The target is alkylmercury lyase from Micrococcaceae, with the sequence: MDFELRTIPGCPNSGPALKLFREALAAEGKDAEPLAVREVTSETEAKELRFHGSPSFIAEGRDLFPAESAPALSCRLYRTGNGLAGLPSPESLRGALHGLDSHE

The starting binder is a nanobody, numbered sequentially along its chain: EVQLQESGGGLVQAGGSLRLSCAASGSNISDYIMGWYRQAPGKQREVVAVIFNPVHTYYVDSVKGRFTISRDNAKNTVYLQMNSLKPEDTAVYYCNVIPPGSSDPREWGKGTLVTVSS

Modelled complex:
């Protein structure tokens, strides 16, 4: 199964997002070795990828958090608790990864 | 260890304006996600506006076009300019900050009361 983290240059959450993704994959018993990082650098690329902002967590070419927003070369917000943050919660990311197993 | 102090609330007539300030100390917040939230009596706390990276903003629909969030990194301070105030904007306003690498809001400030009279 292919996993990809999509970011933009200079996003302060790029490093933390990579750590979060690796930890969530390990917690769900998935191999994190094939996890790739892709920097999205143009509006054309963002549109082609349906990139909803940095960071985006991708499995098998699909965004683990399908978004309502238009594709954008920007940072991204996730709903967490009673607020908005730049990363999903570890629990939400693990839940999204666990949902991939439901295609068993 | 970020400490937040909200100020600028008060009583204002409908149609008026207020500027809220959130001064941060203990850490530089220039890379943080900064938000203003409000809680009216008997209601849940709701997001009002968020600023993330230097130029991106989010507003709840009920304040869009009337409220403006901004930051001054030199003063380590976030602002909420509130124009065309309505009685429905009456609430305690809180700021909050979320550092890079966190998915949870940090400690809430004490808030500042905004009362809009008709």
């Amino acid at each position: 199964m292919d996993f990809e983290l999509r970011t933009i240059p200079g996003c302060p959450n790029s490093g933390p997002a990579l750590k979060l993704f690796r930890e969530a994959l390990a917690a769900e018993g998935k191999d994190a070795e094939p996890l790739a990082v892709r920097e999205v650098t143009s509006e054309t690329e963002a549109k082609e990828l349906r990139f909803h902002g940095s960071p985006s967590f991708i499995a098998e070419g699909r965004d683990l958090f399908p978004a309502e927003s238009a594709p954008a070369l920007s940072c991204r917000l996730y709903r967490t608790g009673n607020g908005l943050a730049g990363l999903p919660s570890p629990e939400s990311l693990r839940g999204a990864l666990h949902g991939l197993d439901s295609h068993e | 260890e970020v400490q937040l102090q909200e100020s600028g609330g008060g009583l204002v007539q409908a149609g008026g304006s207020l500027r809220l300030s959130c001064a941060a100390s203990g850490s530089n917040i220039s890379d943080y996600i900064m938000g203003w939230y409000r809680q009216a009596p008997g209601k849940q706390r709701e997001v009002v506006a968020v600023i993330f990276n230097p130029v991106h903003t989010y507003y709840v629909d009920s304040v869009k076009g009337r409220f403006t969030i901004s930051r001054d990194n030199a003063k380590n301070t976030v602002y909420l300019q509130m124009n065309s105030l309505k009685p429905e904007d009456t609430a305690v306003y809180y700021c909050n900050v979320i550092p890079p690498g966190s998915s949870d809001p940090r400690e809430w400030g004490k808030g500042t009361l905004v009362t809009v009279s008709s």

All structures and binding effects described here are computed rather than measured, and may be mistaken.

The first step, I33K, alters a CDR1 isoleucine that rests against the target's Leu77 and Ala85. When introduced into this binder, the change is predicted to impair binding severely. The variant cannot be placed on the target with confidence, probably because a charged amine is costly to bury among nonpolar side chains. The starting design remains the incumbent, the best design so far.

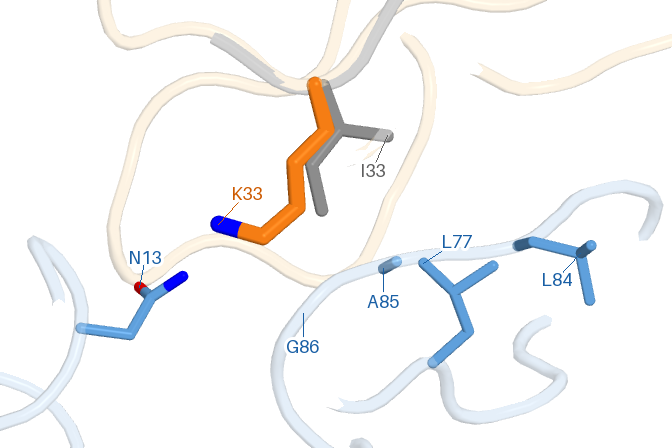
I33K is laid onto the earlier pose near target Leu77, Leu84 and Ala85, with the old side chain in gray, the new one in orange and target residues in blue. Only one of the repeated predictions is pictured each time, with dashes for its possible hydrogen bonds; the description keeps to bonds found in a majority of the models.

S103V changes a CDR3 serine that lies against target Leu87 and hydrogen-bonds through its backbone to target Thr80. Predicted binding after this change is about the same, and the serine stays. The valine touches target Leu87 and Ser89 but lacks the hydrogen bond. Elsewhere, binder Ile33 trades target Leu77 and Ala85 for Pro12, binder Tyr58 loses target Leu84, and binder Phe52 and His56 reach target Arg76 and Ile8, respectively. These gains and losses may simply cancel.

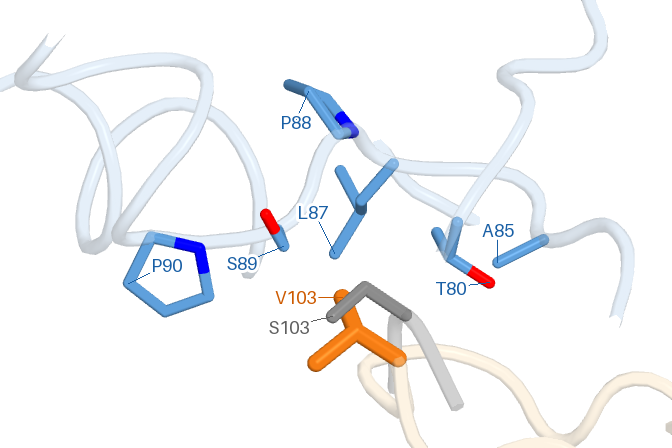
S103V is shown with target Thr80, Leu87 and Ser89.

G101W replaces a CDR3 glycine whose backbone forms a hydrogen bond with target Asn13. The change weakens modelled binding, and no reliable complex emerges. Glycine takes up little room and permits backbone angles that other residues resist, and either property may be what lets the loop approach the target here.

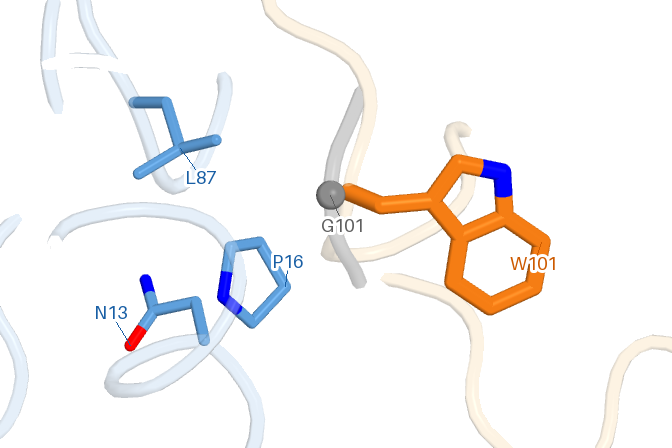
G101W appears beside target Asn13, Pro16 and Leu87.

Further along CDR3, D104L replaces an aspartate that only grazes target Thr80. The predicted outlook for binding is strongly negative, and the binder's position becomes uncertain. So slight a contact does not explain the loss, although the aspartate may help to shape the loop or keep it solvated.

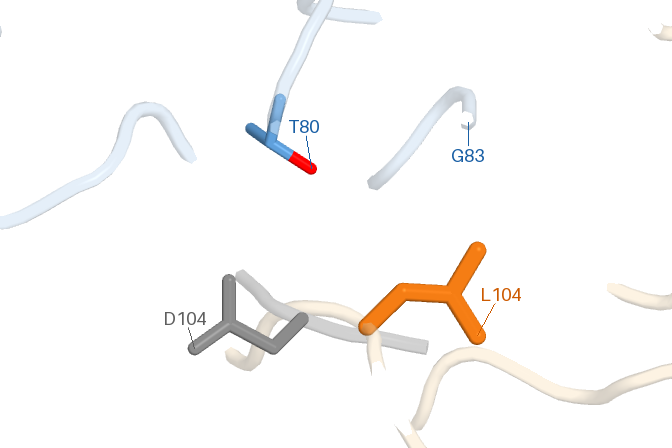
D104L is superimposed on the earlier pose, next to target Thr80 and Gly83.

D31M+I98R+G101I alters CDR1 and CDR3 together. In the incumbent, Asp31 lies against target Pro12, Ile98 against target Ala85, and Gly101 bonds to target Asn13. Predicted binding moves sharply downward, with no dependable arrangement of the two chains. A charge beside the target's alanine and a branched residue in place of glycine are both plausible causes, but the step cannot separate them from each other or from the methionine.

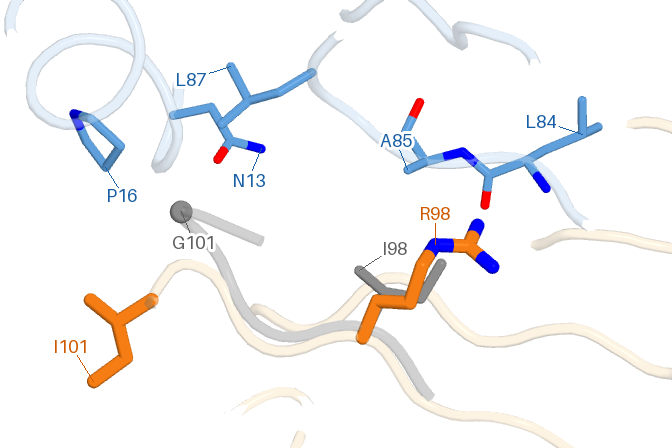
I98R and G101I are laid onto the earlier pose near target Asn13, Ala85 and Leu87.

I98W changes only the CDR3 isoleucine that meets target Ala85. Under this change, the interface is expected to become weaker. The new contacts cannot be assigned, but since tryptophan is also hydrophobic, the likely difficulty is fitting a broad, rigid ring into a space suited to an aliphatic side chain.

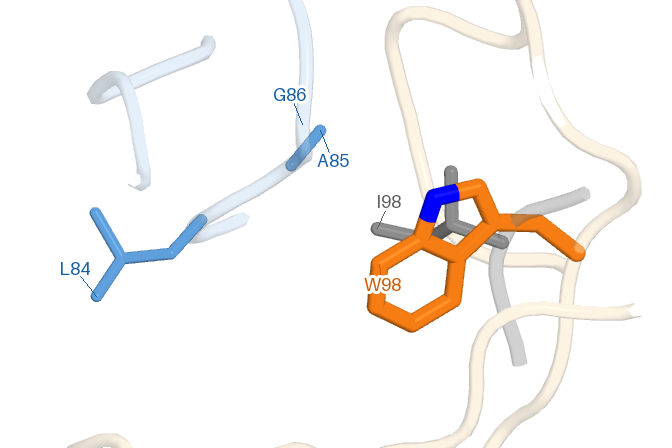
I98W is drawn with target Leu84, Ala85 and Gly86.

Y58I+G101A+S103Y replaces the CDR2 tyrosine that covers target Leu77 and Leu84, along with the CDR3 residues whose backbones bond to target Asn13 and Thr80. Introduced together, these changes are predicted to impair binding, and they leave the binding mode unresolved. Reduced coverage of the two leucines or crowding in CDR3 could be responsible, though no single change can be blamed.

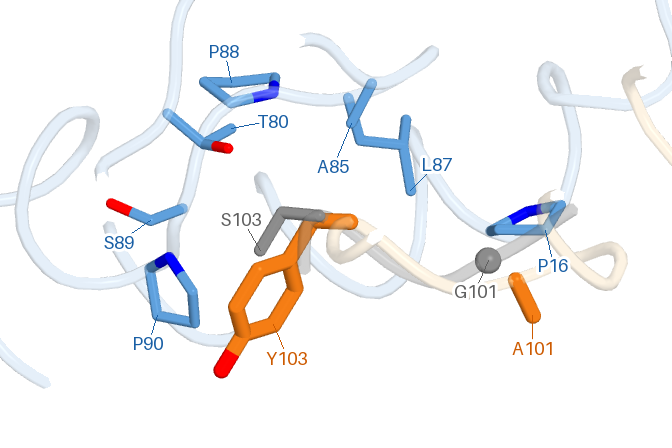
S103Y and G101A are shown among target Pro16, Thr80, Leu87 and Ser89.

In N53I+S103R+D104E, the CDR2 asparagine being replaced only brushes target Cys75. Binder Ser103 contacts target Thr80 and Leu87, and binder Asp104 lies at the edge of the same threonine. Computed binding after these changes is greatly reduced, and there is no trustworthy pose to inspect. Longer charged side chains may disturb CDR3, or the asparagine may matter more than its contact suggests.

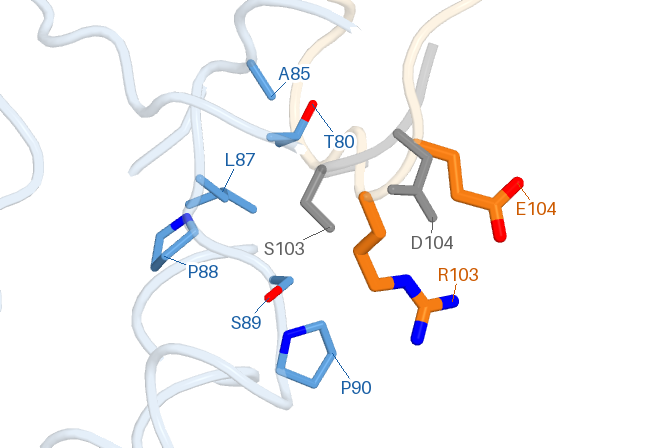
S103R and D104E appear with target Thr80, Ala85 and Leu87 through Pro90.

N53D changes that asparagine alone, keeping the shape of the side chain that skims target Cys75. It weakens predicted binding drastically, and the variant finds no well-defined place on the target. The light contact does not account for this. Aspartate adds a negative charge and removes the amide's hydrogen-bond donor, and either could be unfavorable close to target backbone carbonyls.

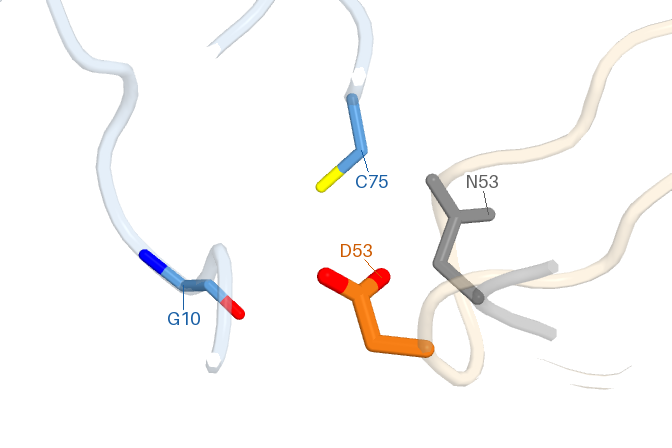
N53D is shown near target Gly10 and Cys75.

F52P+S102R+R106F is again made on the starting design. Phe52 in CDR2 sits against target Cys75 and Leu77, while in CDR3 Ser102 lightly touches target Ala85 and Leu87, and Arg106 has no consistent partner. The predicted outlook is positive, and the variant becomes the incumbent, with all three changes carried forward.

The proline keeps both of the old ring's contacts, binder Arg102 just reaches target Leu87, and binder Phe106 has no regular contact in this complex. Binder His56 gains a hydrogen bond to the backbone of target Leu73, while binder Ile33 loses target Ala85. Proline may stiffen CDR2 in a useful conformation, but the gain belongs to the set as a whole.

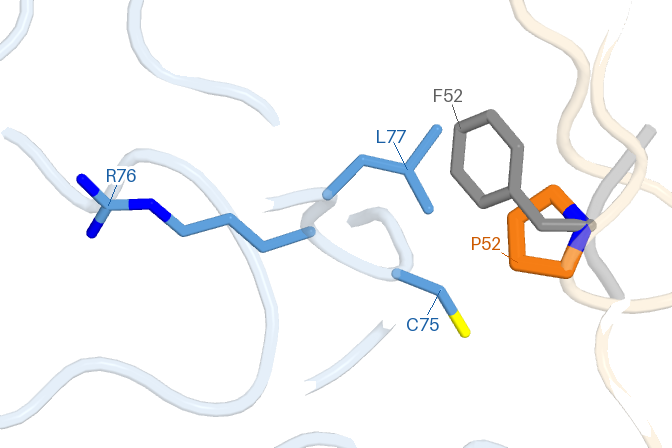
F52P is drawn against target Cys75, Arg76 and Leu77.

P100I+G101S+S103E alters CDR3 of the new incumbent. Here Pro100 rests on target Pro12, Gly101 bonds to target Asn13, and Ser103 loosely borders target Thr80, Ala85 and Leu87 through Pro90. The direction of predicted binding is steeply downward, and no credible complex forms. Replacing a neighboring proline and glycine could reshape the loop, although the added charge may also contribute.

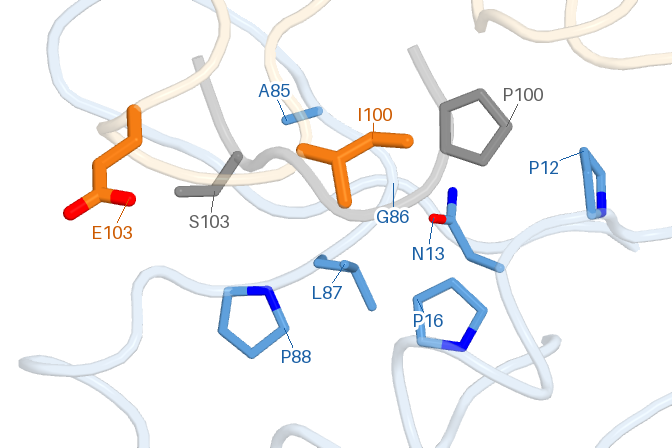
P100I and S103E are overlaid on the earlier pose near target Pro12, Asn13 and Leu87.

I33L exchanges the CDR1 isoleucine, now in contact with target Leu77, for its isomer. Under this change, the modelled interface becomes stronger, and the variant is the new incumbent. The leucine lies against target Ala85 instead. Together with the lysine result, this suggests a nonpolar site where shape also counts, with a branch farther from the backbone fitting better.

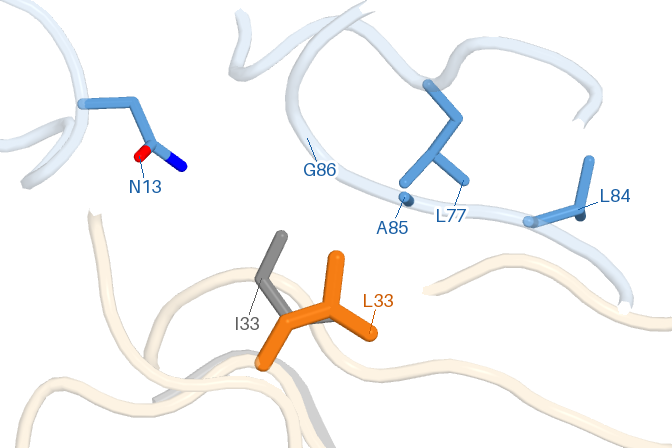
I33L is shown with target Leu77, Leu84 and Ala85.

D31E lengthens the CDR1 aspartate that meets target Pro12. In this binder, it has essentially no effect on predicted binding and is not retained. Glutamate makes the same contact with the same charge, so the site seems to tolerate an extra methylene without benefiting from it.

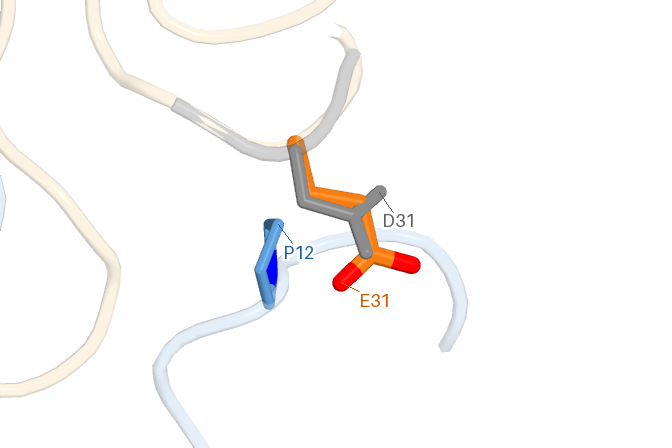
D31E appears beside target Pro12.

H56L replaces a CDR2 histidine that, in the current incumbent, leans on target Ser74. Modelled binding after the change is reduced, and the histidine is kept. Leucine still touches that serine, so the contacts offer no direct explanation. It cannot, however, form a side-chain hydrogen bond, and the histidine's earlier bond to the backbone of target Leu73 suggests that this ability is useful.

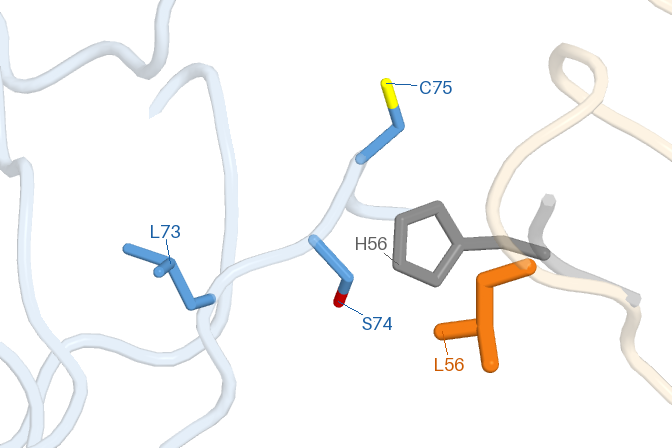
H56L is drawn with target Leu73, Ser74 and Cys75.

D31Y puts an aromatic ring in place of the binder aspartate next to target Pro12. The change is predicted to weaken binding and is set aside. Although aromatic rings often stack well on proline, this tyrosine makes only glancing contact. Given that glutamate is tolerated, the position may prefer an acidic group or a less bulky side chain.

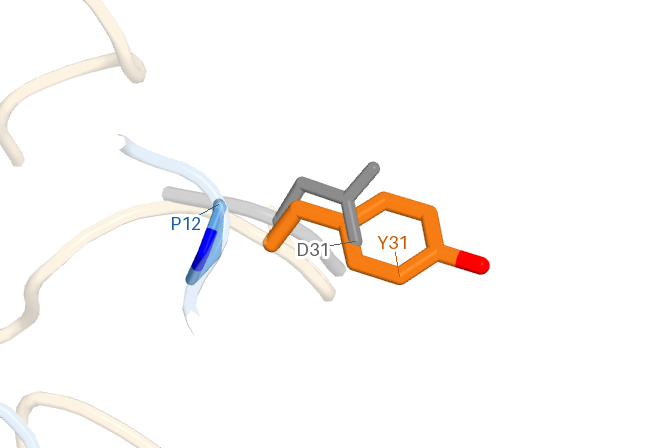
D31Y is shown next to target Pro12.

D31Y+V50F+S103Y combines that change with two more aromatic residues. In the incumbent, Asp31 contacts target Pro12, Val50 in CDR2 nestles against target Leu77 and Leu84, and Ser103 touches target Ser89. The computed outlook is strongly negative, and the binder has no settled placement. The loss exceeds that of D31Y alone, which suggests that bulk at binder position 50, 103 or both adds to the penalty.

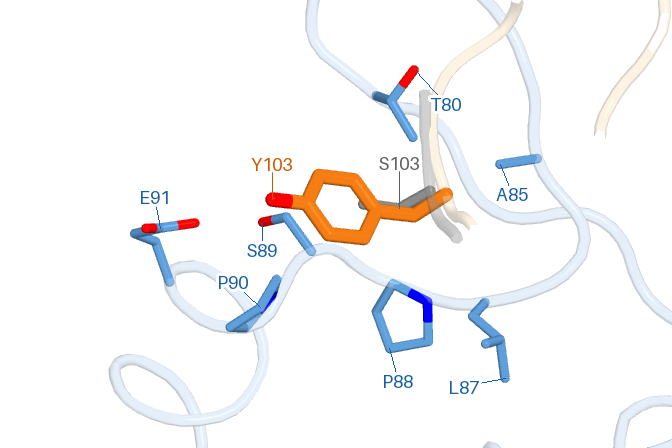
S103Y appears among target Thr80, Ala85 and Leu87 through Glu91.

P105K replaces a CDR3 proline that scarcely reaches target Asn82. Predicted binding moves upward, and the variant becomes the incumbent. The lysine has no persistent contact of its own, but binder Ser103 gains a hydrogen bond to the backbone of target Pro88, and binder Phe106 settles against target Asn82 and Gly83. The benefit is probably indirect, with removal of the proline's backbone constraint letting nearby residues fit more closely.

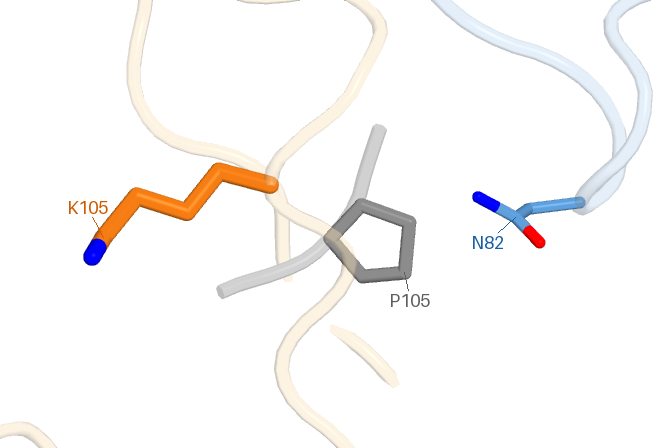
P105K is shown near target Asn82.

S103T adds a methyl group to the binder serine that now touches target Leu87 and bonds to the backbone of target Pro88. Under this change, the interface is expected to become weaker, so the serine remains. Threonine contacts target Ala85, Leu87 and Ser89 but loses the hydrogen bond, perhaps because branching turns its hydroxyl away. This would fit the neutral result for valine, which comes from a design with no such bond to Pro88 to lose.

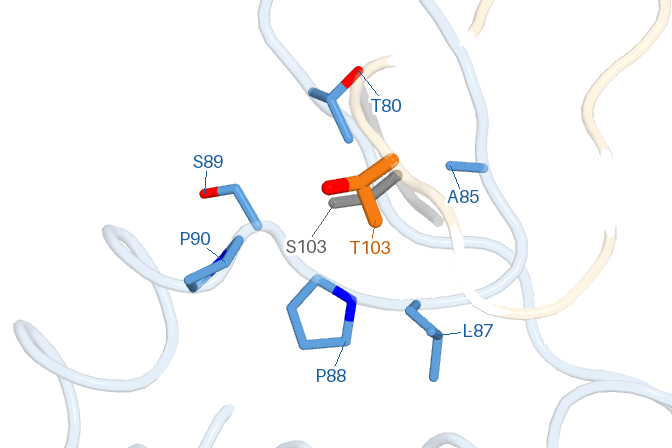
S103T is drawn with target Ala85, Leu87, Pro88 and Ser89.

The best design overall therefore carries I33L+F52P+S102R+P105K+R106F. It is predicted to bind far better than the starting nanobody, and its interface is modelled with confidence.

Its sequence is: EVQLQESGGGLVQAGGSLRLSCAASGSNISDYLMGWYRQAPGKQREVVAVIPNPVHTYYVDSVKGRFTISRDNAKNTVYLQMNSLKPEDTAVYYCNVIPPGRSDKFEWGKGTLVTVSS

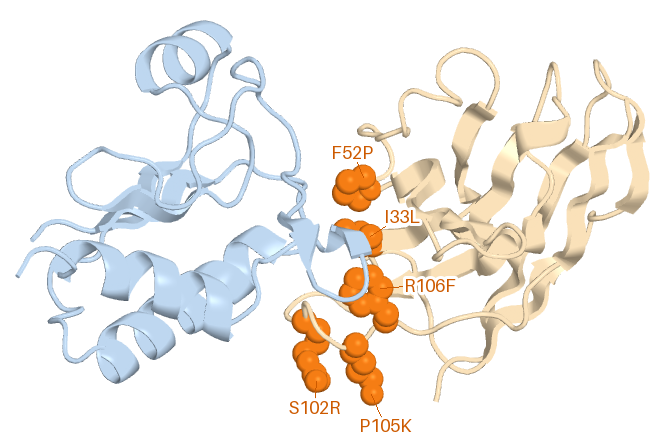
The final complex shows the target in pale blue and the binder in pale orange, with side chains that differ from the start as orange spheres.

The predictions favor a binder that covers the target's Leu77, Leu84 and Ala85 with closely fitting hydrophobic side chains. Binder Val50 and Tyr58 meet both leucines, while binder Leu33 and Ile98 meet the alanine, where medium-sized aliphatic residues do best among those tried. Binder Pro52, adopted as part of a combined change, spans target Cys75 and Leu77. The framework also takes part, although it is never varied: Val47 touches target Leu84, and Tyr37 bonds to that residue's backbone while resting on target Gly83.

Around this patch, the predictions favor polar residues that can hydrogen-bond to the target's backbone. In the final complex, binder Asn53 bonds to target Gly10, which may explain its sensitivity, binder His56 to target Leu73, and binder Ser103 to target Pro88. Target Pro12 and Asn13 are best served by an acidic residue at binder position 31 and by the original Pro100 and Gly101. Later in CDR3, the preferred design keeps Asp104 and has lysine instead of proline at position 105, with Phe106 lying along target Asn82 through Ala85.

The changes to avoid, by these predictions, are a positive charge at binder position 33, large aromatic rings at 31, 98 or 101, an acid at 53, leucine at 56 or 104, and threonine at 103 once the serine's bond to target Pro88 has formed. Residues with little direct contact also deserve care, since changes at binder positions 53, 104 and 105 all shift predicted binding despite their marginal contacts beforehand.